Student: The target is RNA polymerase II C-terminal domain phosphatase-like 3 (CPL3) from Arabidopsis thaliana.

Target sequence: FASQKLSLVLDIDHTLLNSAKFNEVESRHEEILRKKEEQDREKPYRHLFRFLHMGMWTKLRPGIWNFLEKASKLYELHLYTMGNKLYATEMAKLLDPKGVLFNGRVISKGDDGDPLDGDERVPKSKDLEGVMGMESSVVIIDDSVRVWPQHKMNLIAVERYLYFPCSRRQFGLLGPSLLEL

Starting antibody Fv, numbered sequentially along each chain: VH: EVQLVQSGAEVKKPGESLKISCKGSGYSFTNYFLGWVRQMPGKGLDWIGIIYPGDSDTHYSPSFQGQVTMSVDKSITTAYLQWNSLKASDTAMYYCARDYNDKGETTFDYWGQGTLVTVSS VL: DIQMTQSPSSLSASVGDRVTITCRASQSINKYLNWYQQKPEKAPKSLIYTASSLQSGVPSRFSGSGSGTDFTLTISSLQPEDFATYYCQQYYSMPLTFGQGTKLEIK

Modelled complex:
């Protein structure tokens, strides 16, 4: 009787959250982040995290908890990142603390190593290899169109979530980031 | 059951090399940082560093940078701590410990039994 | 480097006593502080992580509190098996640093 769910493939960076390295954050902004993180710890659903071992801050997109709850009822959820396995694992734990949303459906490409002697021109792209189910039954949410050279008909492009000043600079944007507002 | 089993006690002379081991079992060895901690006789705990077995990403305490080498053979789920030239001041108990991380909160939740290293002339 | 200073260095107490051990950081470490218990000739054992979170399997008589620079480990009713040395440890920044330890002796 149970209906078959469609697959929903979720990008992590700039889609569900924004991360910034410690060395990319100015001292004045780190002071603000420390205070915000302390206050955020008292909230039932945290959105700001500090990862000493990875040397980074991570800010979750507003509304993420409600989105994941609702999406999990309609879709079989997959995480897909160009980050490495360590990063993907930590973000999955962050987004799915009970381990009931993704159930190991986490794809990381940052460890896929076949660089020909450091050839930086080797393209980095995503595809649906490793995503179970029929390709026509997959929806993709990602902030980046160009990383999907295939499957563009499955893609819903979303506005980038840029909380940190360094993330805005990475995309060539001027003016204050969300942290600065 | 998470276990970290360390190699046996060592008695060495100054200038000798040494490699001690820490074998992890009962968990995904490549998914957790592993730390090394020194305890000199009758003293407290000194953090040596941490290593991520998945990609060998390492972080040393400045006090130990260049003095020891941490490494991993993930095919046998074993971490190593190595000296090229021991000093008498290296006499201590050496622990490995799993560095559990959840949402940026970390602790050394499982520890090896320790390896006593004695360096004397 | 962030220095961690524990107080007292040692204490004696009776079974049933309320025991308090303090740890002070040389700068604010938010709540990034752990407590460990080490019994003689044994490896340390995690008790409290992130200032106040009780590690799995640790008796509820242990509790932690504090934020910023001042932290407290409390044993509400001391038991004979609590004879040990207790260490705090910050993980706000590398290098990770431990307090010098507090030796608890049972009368």
């Amino acid at each position: 009787f149970a209906s078959q769910k469609l697959s929903l493939v979720l990008d992590i960076d700039h889609t569900l959250l924004n991360s910034a390295k410690f060395n990319e954050v100015e001292s004045r902004h780190e002071e603000i982040l420390r205070k915000k993180e302390e206050q955020d710890r008292e909230k039932p659903y945290r959105h700001l995290f500090r990862f000493l071992h990875m040397g980074m801050w991570t800010k979750l997109r507003p509304g993420i908890w409600n989105f994941l709850e609702k999406a999990s009822k309609l879709y079989e959820l997959h995480l897909y990142t160009m980050g490495n396995k360590l990063y993907a694992t930590e973000m999955a734990k962050l987004l799915d603390p009970k381990g009931v949303l993704f159930n190991g459906r986490v794809i990381s490409k940052g460890d896929d190593g076949d660089p020909l002697d450091g050839d930086e021109r080797v393209p980095k792209s995503k595809d649906l290899e490793g995503v179970m189910g029929m390709e026509s039954s997959v929806v993709i949410i990602d902030d980046s169109v160009r990383v999907w050279p295939q499957h563009k008909m499955n893609l819903i492009a979303v506005e980038r979530y840029l909380y940190f000043p360094c993330s805005r600079r990475q995309f060539g944007l001027l003016g204050p980031s969300l942290l600065e507002l | 059951e998470v276990q970290l089993v360390q190699s046996g006690a060592e008695v060495k002379k100054p200038g000798e090399s040494l490699k001690i081991s820490c074998k992890g079992s009962g968990y995904s060895f490549t998914n957790y940082f592993l730390g090394w901690v020194r305890q000199m006789p009758g003293k407290g705990l000194d953090w040596i560093g941490i290593i991520y077995p998945g990609d060998s990403d390492t972080h040393y305490s400045p006090s130990f940078q260049g003095q020891v080498t941490m490494s991993v053979d993930k095919s046998i789920t074993t971490a190593y701590l190595q000296w090229n030239s021991l000093k008498a001041s290296d006499t201590a108990m050496y622990y490995c410990a799993r560095d559990y991380n959840d949402k940026g909160e970390t602790t050394f939740d499982y520890w090896g039994q320790g390896t006593l290293v004695t360096v004397s002339s | 480097d962030i220095q961690m200073t524990q107080s007292p260095s040692s204490l004696s107490a009776s079974v049933g006593d309320r025991v308090t051990i303090t740890c002070r950081a040389s700068q604010s470490i938010n709540k990034y502080l752990n407590w460990y218990q080490q019994k003689p000739e044994k490896a340390p054992k995690s008790l409290i992580y992130t200032a106040s979170s009780l590690q799995s399997g640790v008796p509820s008589r242990f509790s932690g509190s504090g934020s910023g620079t001042d932290f407290t480990l409390t044993i509400s009713s001391l038991q004979p098996e609590d004879f040990a040395t207790y260490y705090c440890q910050q993980y706000y920044s590398m290098p990770l640093t431990f307090g010098q330890g507090t030796k608890l002796e049972i009368k």

Tutor: Every structure and binding outcome here is a computed prediction, not a measurement.

Student: In the first round, does VH I50L bind more tightly than the starting design?

Tutor: No, predicted binding is far weaker, so the start remains our reference, the best design so far. VH Ile50, in CDR-H2, rests against target His53, whereas the leucine variant has no reliable pose. Both are hydrophobic, so the position of the branch probably matters.

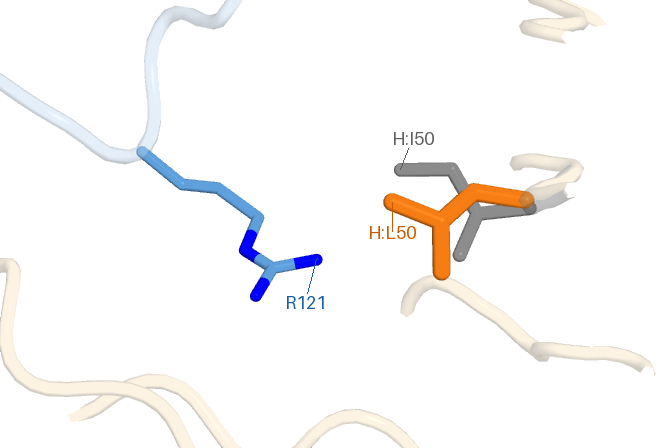
VH I50L with target Arg121, the old binder overlaid on the new pose; close-ups show old side chains in gray, new ones in orange and target residues in blue. Only one of the repeated predictions is pictured each time, with dashes for its possible hydrogen bonds; some don't hold up in repeat predictions, and the text doesn't count them.

Student: How would you characterise VL M94L?

Tutor: Severely impaired binding is predicted. VL Met94, in CDR-L3, lies against target Leu52, and with leucine the binder's placement becomes uncertain. A flexible, unbranched methionine may fit where a forked side chain cannot.

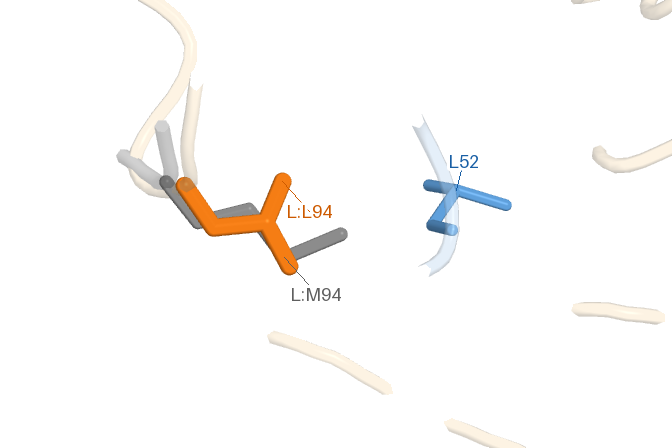
VL M94L with target Leu52, the old binder overlaid on the new pose.

Student: How does VH H59Y compare with the reference?

Tutor: It falls far short in predicted affinity. VH His59, in CDR-H2, only grazes target His53, yet tyrosine leaves no dependable pose. The larger ring may lack room, though so faint a contact explains little.

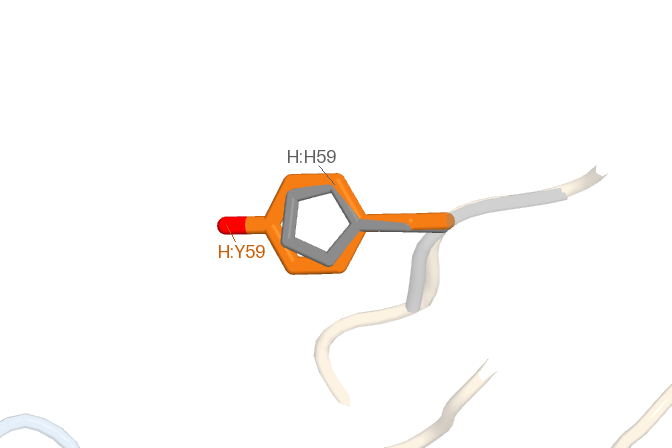
VH H59Y, the old binder overlaid on the new pose.

Student: Do VH N31Q and VH N101H together tighten binding?

Tutor: No, modelled binding is much weaker, with no convincing pose. In the reference, VH Asn31 in CDR-H1 brushes target Lys85, and VH Asn101 in CDR-H3 has a backbone hydrogen bond with target Lys93. This round cannot separate the two edits.

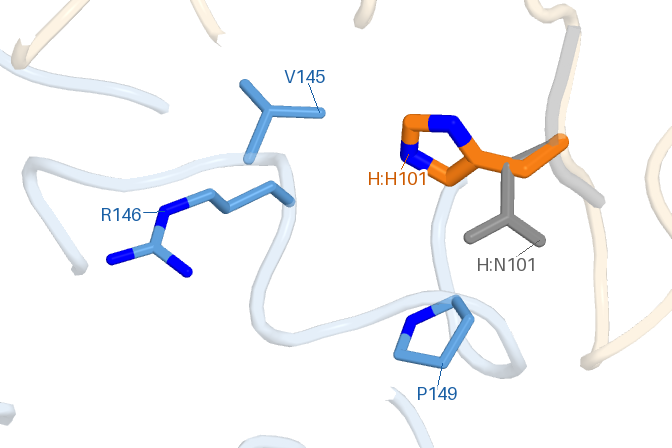
VH N101H with target Val145, Arg146 and Pro149, the old binder overlaid on the new pose.

Student: What is the outcome of VH N31Q with VL N30S?

Tutor: Predicted binding improves, and both edits enter the reference. VH Gln31 makes no lasting target contact. In CDR-L1, VL Ser30 still meets target Glu38 but gives up asparagine's hydrogen bond to Glu37. VL Tyr92 gains a hydrogen bond to target Glu30, while VL Tyr32 loses one to target Arg41. Neither edit earns the credit alone, but tolerance of VH Gln31 suggests that VH N101H caused the previous round's drop.

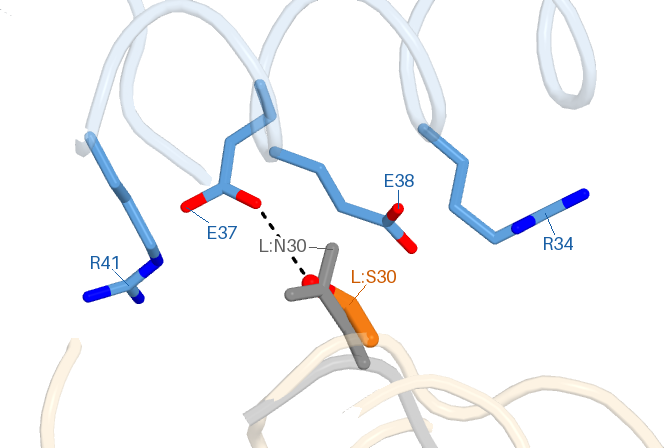
VL N30S with target Arg34, Glu37, Glu38 and Arg41.

Student: How does VH Y52L measure up to this reference?

Tutor: Its computed affinity is far lower. VH Tyr52, in CDR-H2, leans on target Leu86, and the variant has no trustworthy pose. Leucine probably cannot replace the ring's broad, flat surface.

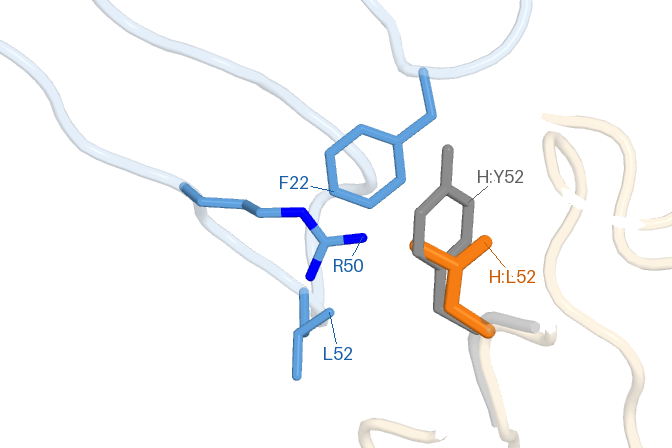
VH Y52L with target Phe22, Arg50 and Leu52, the old binder overlaid on the new pose.

Student: Does VL T50E bind more tightly?

Tutor: No, predicted binding is essentially unchanged, so the edit is not kept. VL Thr50, in CDR-L2, hardly reaches target Arg41, while glutamate lies against it and forms salt bridges with both Arg41 and Arg46. However, VH Phe33 loses contact with target Leu86, VH Ile50 loses target His53, and VH Glu105 sits near the like-charged target Glu37. These costs may cancel the gains.

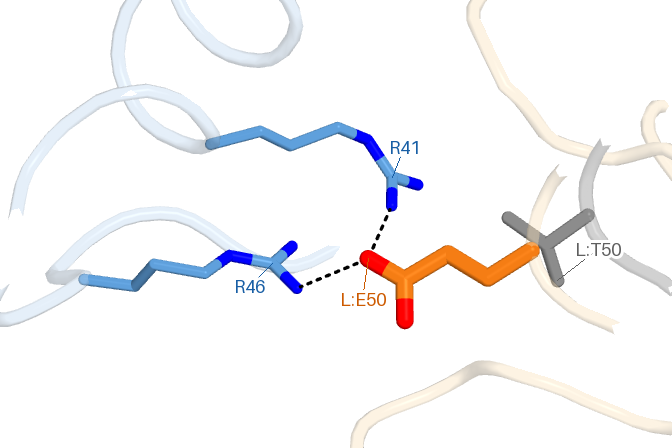
VL T50E with target Arg41 and Arg46.

Student: How would you describe the result of VL T50A?

Tutor: Improved binding is predicted, and the edit is carried forward. Alanine skims target Arg41 just as threonine does. It is smaller and has no hydroxyl to accommodate, but the contacts do not explain the gain.

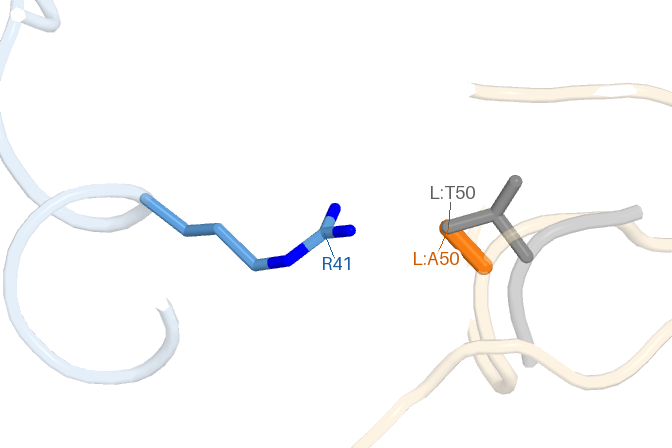
VL T50A with target Arg41.

Student: Where does VH N101L with VH K103R stand against the reference?

Tutor: Far below it in expected affinity, with no settled pose. In the reference, VH Asn101 hydrogen-bonds to target Glu90 and has its backbone bond with Lys93, while VH Lys103 lies along target Phe49, Leu94 and Pro97. Leucine's side chain cannot hydrogen-bond, and arginine keeps the charge but has a broader tip. Either could be responsible.

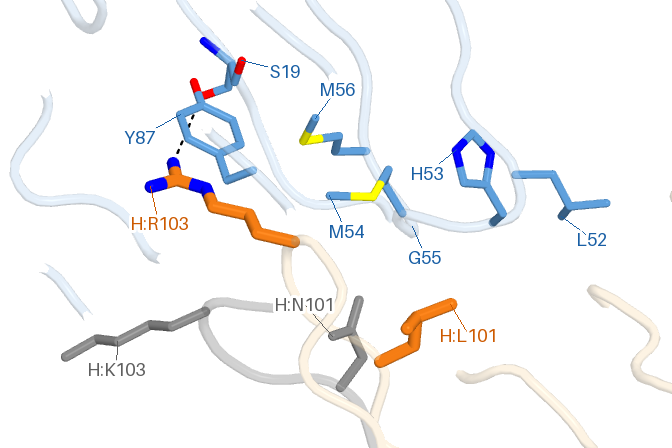
VH N101L and VH K103R with target residues including Leu52, His53, Met54 and Tyr87, the old binder overlaid on the new pose.

Student: Do VH F33W and VH T106Y give tighter binding?

Tutor: Yes, the pair is predicted to bind more tightly and joins the reference. VH Trp33, in CDR-H1, keeps phenylalanine's contacts with target His53 and Leu86. In CDR-H3, VH Tyr106 spreads over target Phe51, Leu52 and His53, where threonine meets only His53. VH His59 also gains a hydrogen bond to the backbone of target His53, and VH Asn101 reaches target Phe51. Larger rings may cover this patch more fully, though their separate effects are unresolved here.

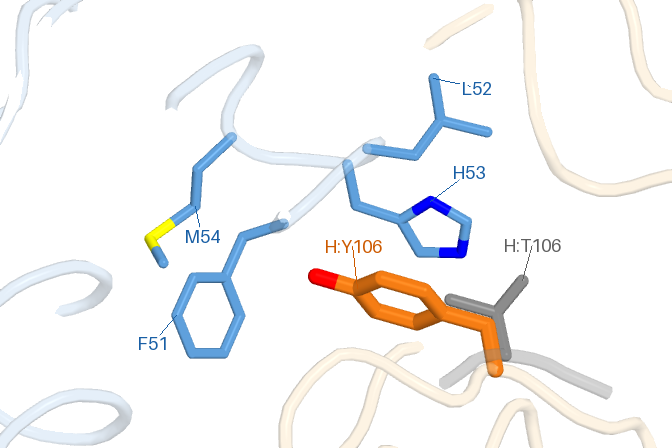
VH T106Y with target Phe51, Leu52, His53 and Met54.

Student: What does VH Y106S do to binding?

Tutor: Modelled binding is about the same, and tyrosine stays. Serine gives up the ring's contacts and just brushes target His53, while VH Asn101 trades target Phe51 and Glu90 for His53 and Lys93. The ring seems dispensable, hinting that VH Trp33 supplies the previous gain, although these shifts could be compensating.

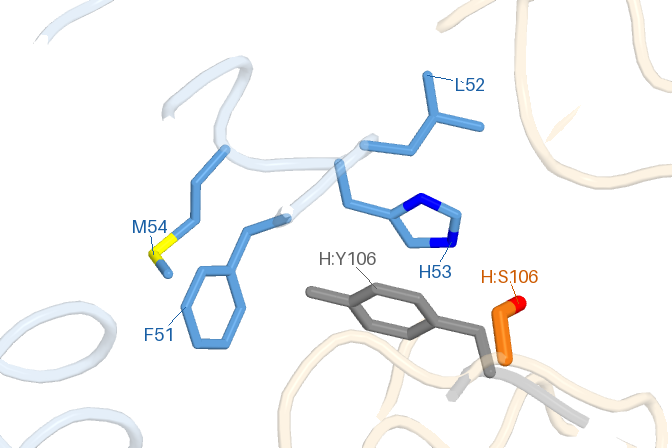
VH Y106S with target Phe51, Leu52, His53 and Met54.

Student: How does VH E105Q compare?

Tutor: It closely matches the reference in predicted affinity and is not adopted. VH Glu105, in CDR-H3, forms a salt bridge with target Arg41 but sits near target Glu37. Neutral glutamine hydrogen-bonds to that arginine instead, so losing attraction and repulsion together may even out.

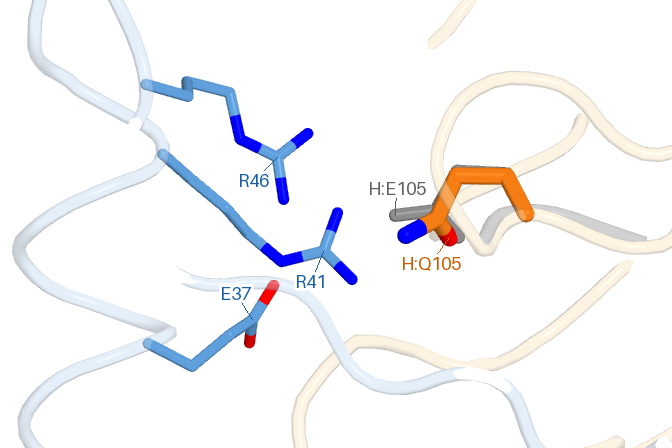
VH E105Q with target Glu37, Arg41 and Arg46.

Student: Is binding tighter with VH D55Y?

Tutor: No, computed binding is essentially unchanged, and aspartate stays. VH Asp55, in CDR-H2, scarcely meets target Leu86 and Asp112. Tyrosine reaches target Pro115 and CDR-L1 gains hydrogen bonds, while VH Asn101 loses target Phe51. New contacts need not add up to a benefit.

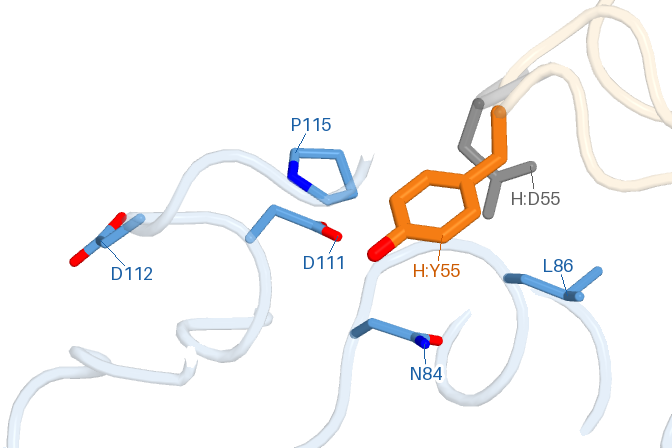
VH D55Y with target Leu86, Asp112 and Pro115 among the residues drawn.

Student: How would you characterise VH E105D?

Tutor: Predicted binding improves, making this the reference. Aspartate keeps the salt bridge with target Arg41 and is no longer close to target Glu37, although VL Lys31 loses contact with that arginine. The shorter acid probably sheds the repulsion while preserving the charge attraction that glutamine gives up.

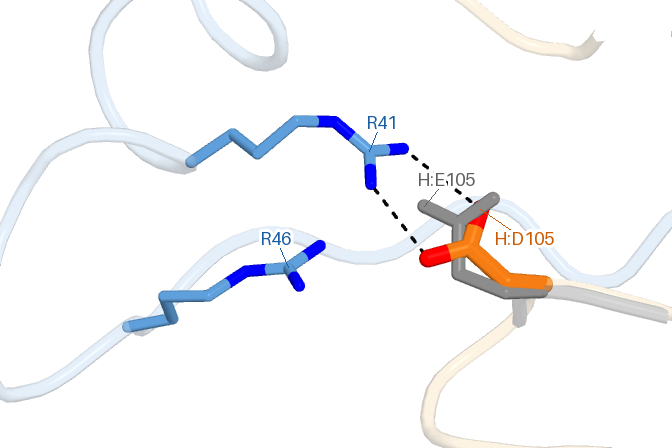
VH E105D with target Arg41 and Arg46.

Student: How does VH W33T fare against the reference?

Tutor: It falls far short in the prediction. VH Trp33 presses against target His53, and with threonine no reliable pose emerges. A small side chain probably cannot supply the surface that either aromatic ring offers.

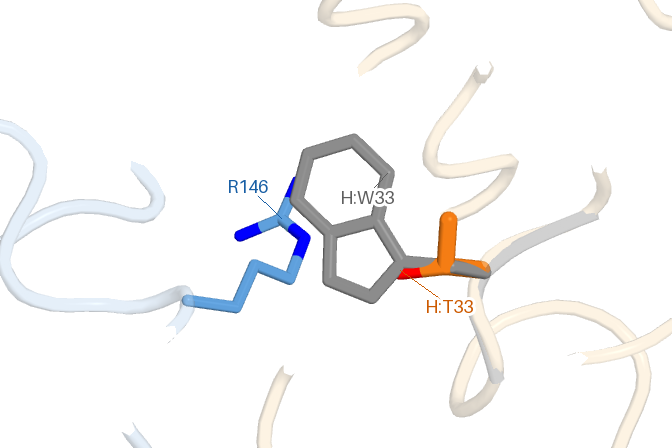
VH W33T with target Arg146, the old binder overlaid on the new pose.

Student: Does VH W33N with VH D55Q bind more tightly?

Tutor: No, binding is expected to be far weaker, and the pose is uncertain. The edits replace the ring against target His53 and an aspartate that grazes target Leu86. Since VH position 55 tolerates tyrosine and VH position 33 fares badly with threonine, losing the ring is the likelier cause.

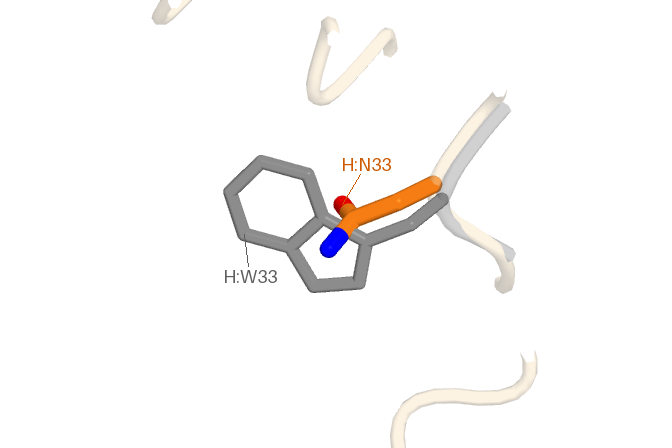
VH W33N, the old binder overlaid on the new pose.

Student: Which design is best overall?

Tutor: The one carrying VH N31Q, F33W, E105D and T106Y with VL N30S and T50A. It is predicted to bind far better than the start, with a confidently modelled interface.

Its sequence: VH: EVQLVQSGAEVKKPGESLKISCKGSGYSFTQYWLGWVRQMPGKGLDWIGIIYPGDSDTHYSPSFQGQVTMSVDKSITTAYLQWNSLKASDTAMYYCARDYNDKGDYTFDYWGQGTLVTVSS VL: DIQMTQSPSSLSASVGDRVTITCRASQSISKYLNWYQQKPEKAPKSLIYAASSLQSGVPSRFSGSGSGTDFTLTISSLQPEDFATYYCQQYYSMPLTFGQGTKLEIK

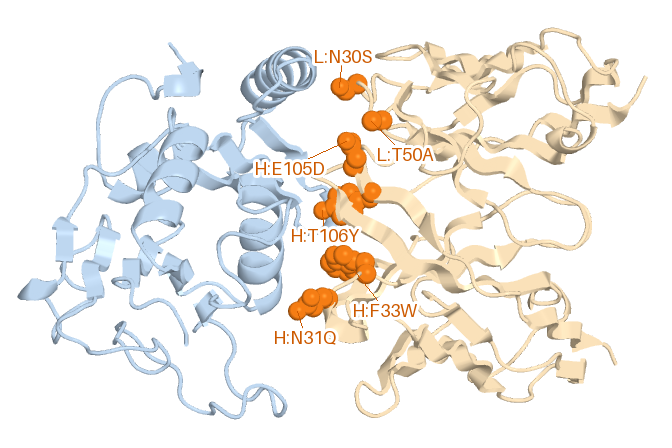
The final complex, with the target in pale blue, the binder in pale orange and side chains that differ from the start as orange spheres.

Student: What does this target want from a binder?

Tutor: The predictions favor a close fit around target Leu52, His53 and Leu86: aromatic rings at VH positions 33 and 52, isoleucine at VH 50, histidine at VH 59 and methionine at VL 94. They also favor keeping polar VH Asn101 by target Glu90 and VH Lys103 along target Phe49 and Leu94, though that evidence comes from paired edits. VH Asp99, VL Tyr32 and VL Tyr92 provide hydrogen bonds and packing, but no round tests them.

Near target Arg41, the favored choices are a short acid at VH 105, clear of target Glu37, and alanine at VL 50. VH positions 55 and 106 appear more forgiving. The predictions argue against losing the rings at VH 33 and 52, and against assuming that leucine can stand in for isoleucine or methionine.